A binder at this site has to solve a mixed chemical problem: pair with the exposed backbone of a β-strand, cover the hydrophobic side chains around it, and accommodate charged and polar groups at either end. The target is a zinc finger CHCC-type domain-containing protein, possibly just one domain of it, and the binder is a 70-residue minibinder.

Target sequence: MADHNVPYFQNDLGYKVIEIGVKEFMCVGATKPFDHPHIFIDMGAAEEKICPYCSTLYRYNHLLPRDQTNPAGCRYYADGLL

Starting binder: GRVVNITAIERNGNFYIIIREEDGSVLRFFARRDEHPRFARRLLRRILREYPDYLSEEVREAFERFIRLL

Here is the predicted structure of the unmutated complex.
């Protein structure tokens, strides 16, 4: 699992599409207690992939920094890692 | 993309699952009885329905046992 270098994303607000600046990432669905099992997604050659748990469509946007999303604010930072 | 391979490794009734697709994409996740079992059951049920031939008979039976337990 490539976990220490991939960002984690959440979709608490229920967006249909979240643009992200990486092709390898973790989806958590939502923050606790509404999260799903964490799933690693590698887009490979594709420019978008759908999370099979929450149906969020993640679309790669090479212009976004790895710490940003569009819509903004969909990064997830795990509890207790600070 | 189209699924080309599913690997499912069972340990203590839980699974580590890797799904590989033709476009080079990969999905990797755990299905655990003690963590979000409703999501896990739904996804395992979907795999059994859509991709039964990617799984050994032993794995299919183990998925069914997981799905039936709460």

All structures and binding effects here are computed, not measured.

At the start, the binder's third strand lies along the target strand, with V26 and R28 making backbone hydrogen bonds to target D42 and F40. At one end, binder E21, D23 and S25 surround target K49. At the other, the binder's first helix meets target H36, P37 and Y53. Each trial edits the baseline, meaning the best design so far. Residues belong to the binder unless labelled as the target's.

Trial 1, F29->A: predicted binding holds steady versus the baseline, which stays as it is. On the third strand, F29 rests against target I39 and Y53, and alanine still reaches both. The aromatic ring therefore looks dispensable here.

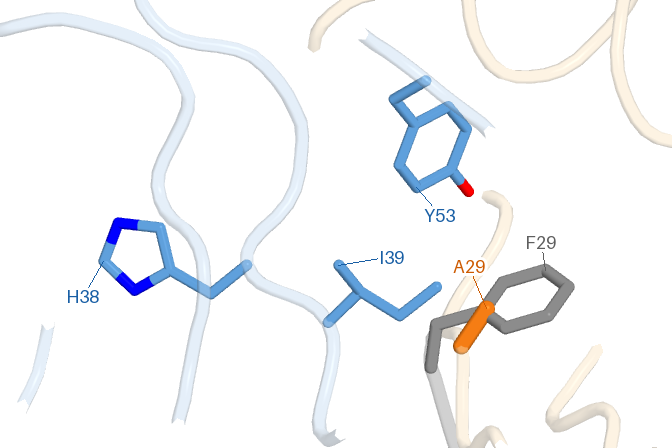
F29->A beside target H38, I39 and Y53, with the old side chain gray, the new one orange and target residues blue. Here and below, any dashes link polar atoms that lie close in one sampled model; only those that persist from model to model count as bonds in the text.

In trial 2, the binder carrying V26->A and E35->R shows a loss of predicted affinity against the baseline. Alanine keeps the backbone hydrogen bond to target D42. Loop residue E35 only grazes target P37, and arginine finds no lasting partner. Elsewhere, D23 loses its salt bridge to target K49, which may contribute, but neither edit can be blamed separately. Both are dropped.

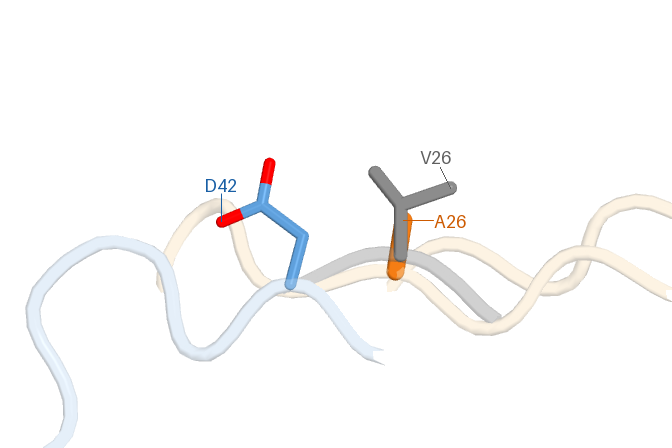
V26->A with target D42.

Trial 3, F39->E, seems not to matter for modelled binding and is not kept. On the first helix, F39 lies against target H36, P37 and Y53. Glutamate gives up the histidine contact and retains the others, suggesting that this position does not need a large hydrophobic group.

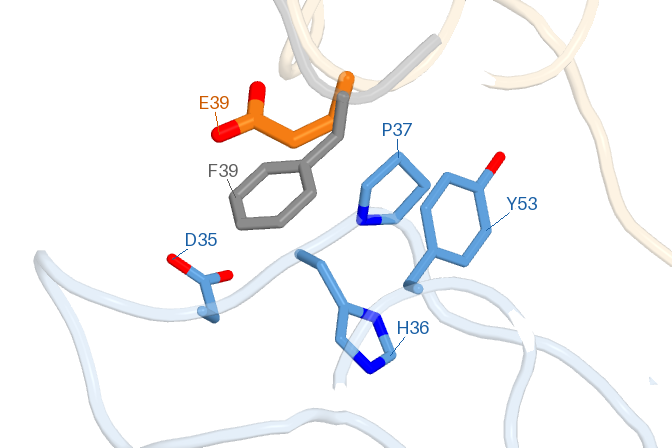
F39->E with target D35, H36, P37 and Y53.

The short version for trial 4, A40->N: much better binding is predicted. Alanine on the first helix scarcely reaches target Y53, whereas the longer, polar asparagine hydrogen-bonds to it. L43 also gains contact with target P52, while L27 leaves target I39 and binder H36 loses a hydrogen bond to target D35. Tyrosine offers a hydroxyl as well as a ring, so an amide partner plausibly helps seat the helix. This variant becomes the baseline.

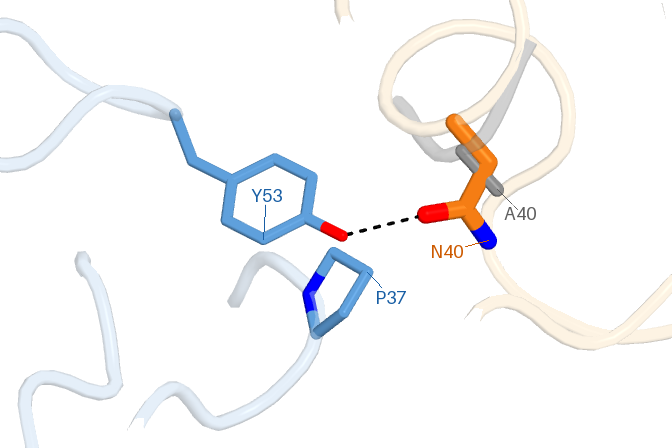
A40->N with target P37 and Y53.

In trial 5, L27->V is predicted to render the binder less potent, so leucine stays. From the middle of the third strand, leucine covers target I41 and P52. Valine touches both and adds target I39, but the salt bridge from D23 to target K49 disappears. The shorter, β-branched side chain may shift how the strand sits. Touching more residues need not mean a better fit.

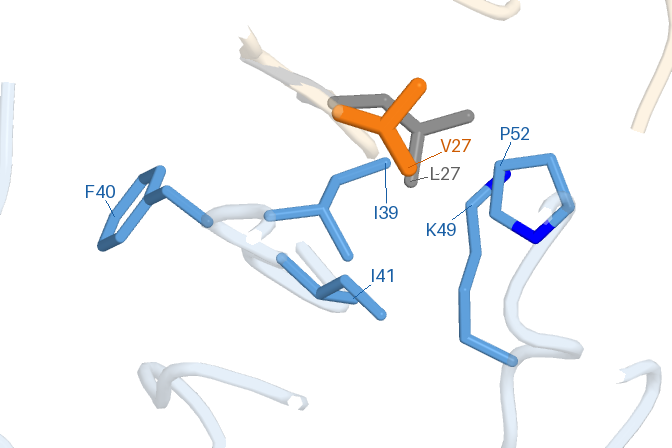
L27->V with target I39, F40, I41, K49 and P52.

Binding-wise, the E21->L plus F30->L variant of trial 6 is predicted to be badly impaired, and it is discarded. Leucine at 21, on the second strand, cannot make glutamate's salt bridge to target K49. On the third strand, F30 lies against target M1, whereas leucine merely brushes target P37. Y16 also loses contact with target M1. Either edit could be responsible.

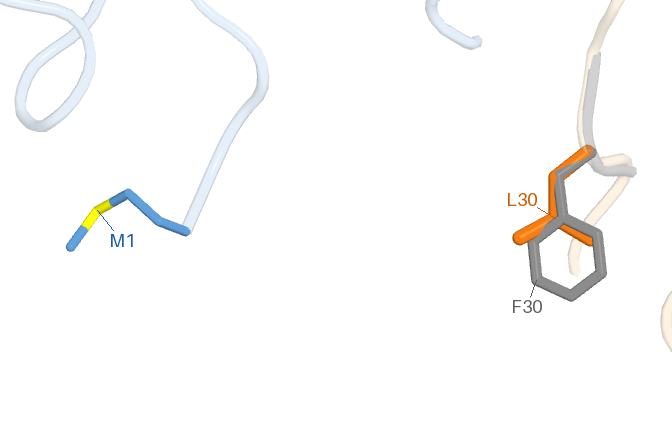
F30->L with target M1.

Trial 7, E21->I: computed binding deteriorates sharply versus the baseline, so glutamate stays. The salt bridge to target K49 gives way to a marginal contact, and L43 comes off target P52. This time position 21 changes alone, which supports the inference that a hydrophobic side chain is a poor substitute for a carboxylate beside that lysine.

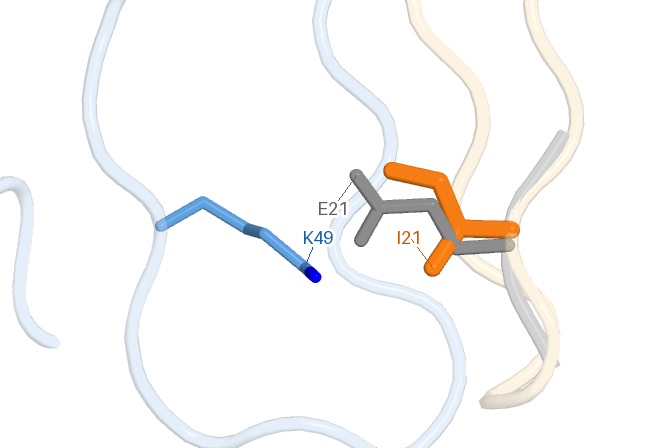
E21->I with target K49.

In trial 8, the binder carrying S25->R and L43->I shows a large loss of predicted affinity and is set aside. In the baseline, S25 nestles against target M43 and K49 and hydrogen-bonds to the lysine, while L43 on the helix covers target P52 and Y53. The variant cannot be placed reliably, so its contacts are unknown. A bulky cation beside lysine is a reasonable suspect, although the isoleucine could also contribute.

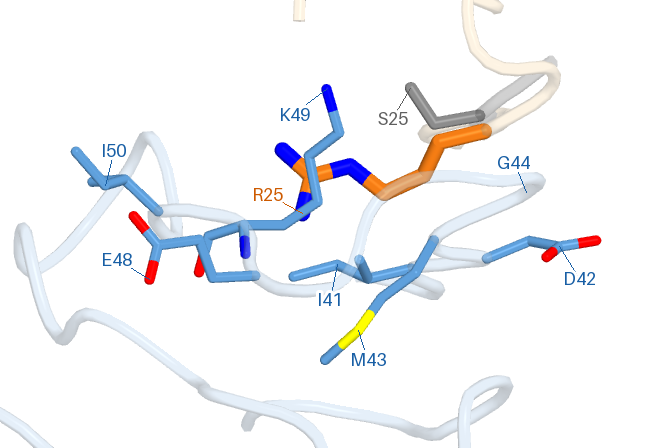
S25->R laid onto the earlier design's pose, near target D42, M43, E48 and K49.

Trial 9, G1->E with S25->N, seems to hurt modelled binding severely, and neither edit is kept. Glutamate at the binder's N-terminus turns a faint contact with target K49 into a salt bridge. Asparagine still touches that lysine, but trades serine's hydrogen bond to it for one to the backbone of target D42, and no longer rests on target M43. Y16 and L43 also lose their contacts with target M1 and P52, respectively. An extra charge pair is evidently not enough to offset the other changes.

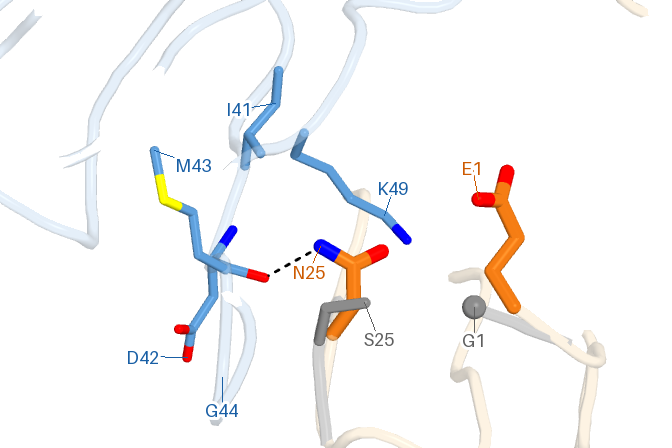
S25->N and G1->E with target I41, D42, M43, G44 and K49.

The short version for trial 10, R28->A: worse binding is expected, so arginine stays. Alanine preserves both the backbone hydrogen bond and the packing with target F40, and also touches target M1. These contacts do not explain the loss, though arginine's long side chain may cover the aromatic ring more fully.

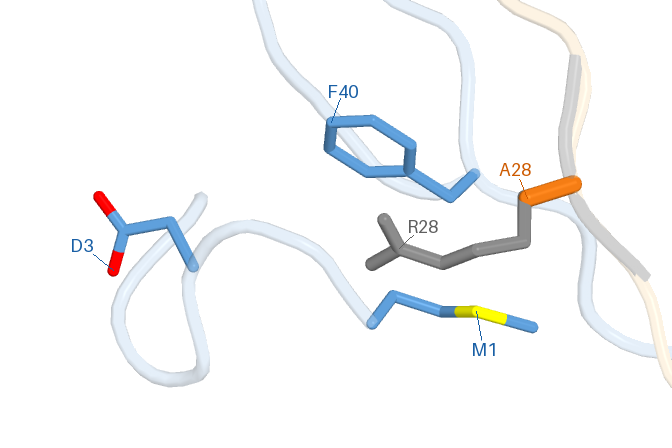
R28->A with target M1, D3 and F40.

In trial 11, E22->D with F39->A renders the binder more potent in the prediction, and both edits enter the baseline. Neither acid at loop position 22 has a stable target contact. Alanine at 39 keeps target Y53 while releasing target H36 and P37. Meanwhile, L27 regains target I39, binder H36 recovers its hydrogen bond to target D35, and Y16 leaves target M1. Removing the ring may let neighbouring residues settle, but the credit cannot be divided between the edits.

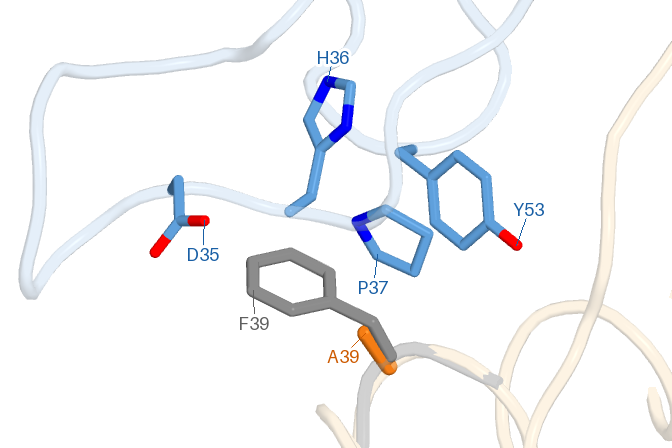
F39->A with target D35, H36, P37 and Y53.

For predicted binding, the F15->L plus Y16->F variant of trial 12 is unchanged, and the baseline stands. These second-strand positions make no persistent contact with the target before or after the edits. L27 loses its contact with target I41, at no apparent cost.

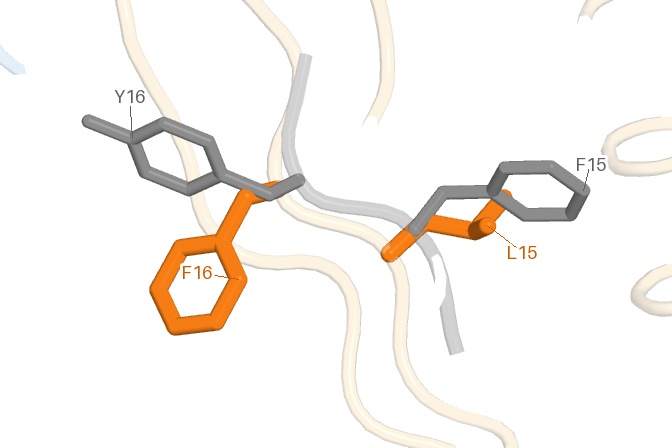
F15->L and Y16->F, with no target residue close enough to draw.

Trial 13, S25->G with N40->T: computed binding stays level with the baseline, which is retained. Glycine loses serine's hydrogen bond and only skims target D42, M43, G44 and K49. Threonine loses the hydrogen bond to target Y53 and just grazes target P37. F29 also leaves target Y53, but V26 gains packing against target F40 and D42. That may compensate, so the lost hydrogen bonds do not look essential in every setting.

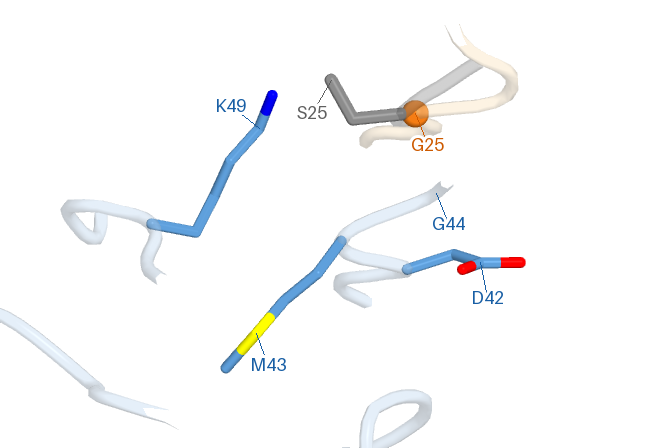
S25->G with target D42, M43, G44 and K49.

In trial 14, the binder carrying only S25->N shows a steep drop in predicted affinity, so serine stays. Asparagine hydrogen-bonds to both target K49 and the backbone of target D42, but loses the contact with target M43. L27 now touches target K49, and L43 separates from target P52. Since the glycine variant is tolerated, limited room is a likelier explanation than a shortage of hydrogen bonds.

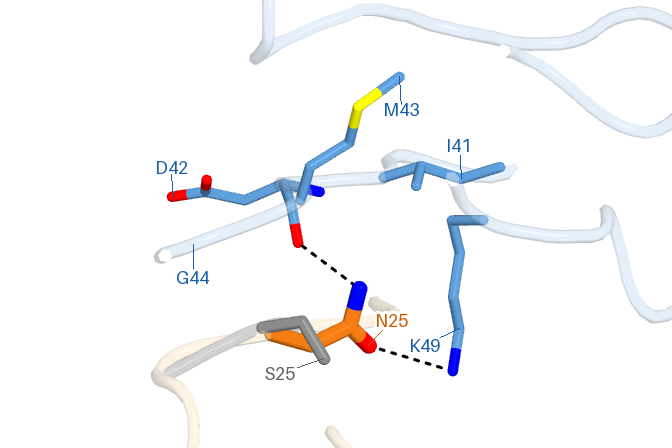
S25->N with target I41, D42, M43, G44 and K49.

Trial 15, E21->K with F29->Y, seems to hurt computed binding greatly and is rejected. Lysine replaces the acidic partner of target K49 with a like charge and makes no stable contact. Tyrosine keeps target I39 and Y53 and adds target P52, which L27 and L43 both lose. V26 gains packing on target D42, while binder H36 loses its hydrogen bond to target D35. Given trial 7, the charge reversal is a likely cause, though tyrosine may also crowd the proline.

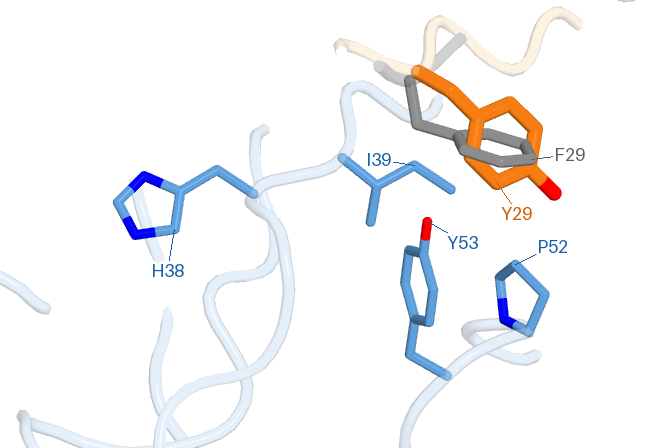
F29->Y with target H38, I39, P52 and Y53.

The short version for trial 16, E21->N with F29->Y: weaker binding is predicted, and the baseline stands. Neutral asparagine hardly reaches target K49, so the salt bridge is gone, while tyrosine again adds target P52. A39 shifts from target Y53 to target P37, and binder H36 and N40 lose their hydrogen bonds to target D35 and Y53. The penalty is smaller than in trial 15, which differs only at 21, consistent with a neutral amide being less disruptive there than a positive charge.

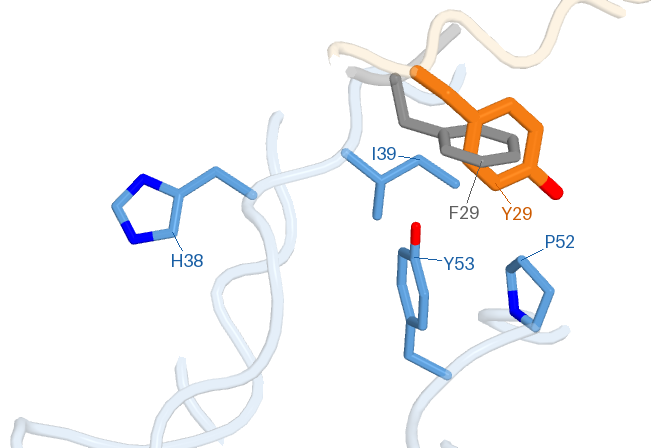
F29->Y near target H38, I39, P52 and Y53.

In trial 17, F30->I renders the binder neither more nor less potent in the prediction, and is not adopted. In this baseline F30 only brushes target P37, while isoleucine lies against target M1. That contact appears to add little.

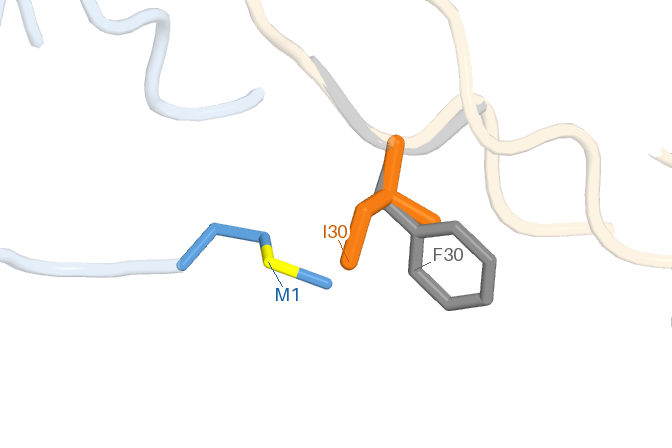
F30->I with target M1.

Binding-wise, the L27->M variant of trial 18 is predicted to be unchanged, so leucine remains. Methionine covers the same target I39, I41 and P52, and Y16 regains target M1. Set beside the valine result, this suggests that the patch suits a longer hydrophobic side chain without β-branching.

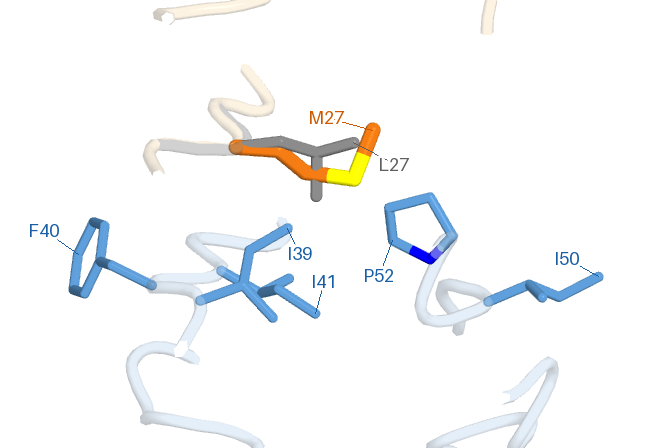
L27->M with target I39, F40, I41, I50 and P52.

The best design overall comes from trial 11 and carries E22->D, F39->A and A40->N. It is predicted to bind far better than the start, with a confidently modelled interface.

Final binder: GRVVNITAIERNGNFYIIIREDDGSVLRFFARRDEHPRANRRLLRRILREYPDYLSEEVREAFERFIRLL

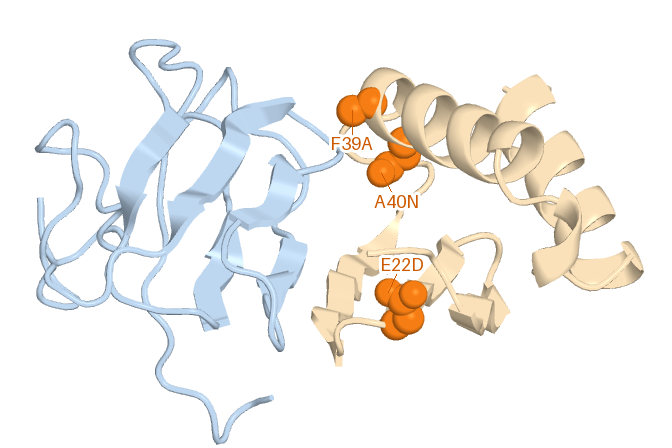
The whole final complex, with the target pale blue, the binder pale orange and side chains that differ from the start as orange spheres.

For this target, the predictions favor a strand that pairs through the backbone at 26 and 28, with leucine or methionine at 27 and arginine rather than alanine at 28. Around target K49, they favor glutamate at 21, an intact salt bridge from D23 and a small residue such as serine at 25. Near target P52 and Y53, the favored helix has asparagine at 40 and retains leucine at 43, although threonine at 40 is tolerated alongside glycine at 25. Aromatic rings at 29, 30 and 39 each appear optional. The things to avoid are removing or reversing the charge at 21, enlarging the side chain at 25 and shortening 27 to valine.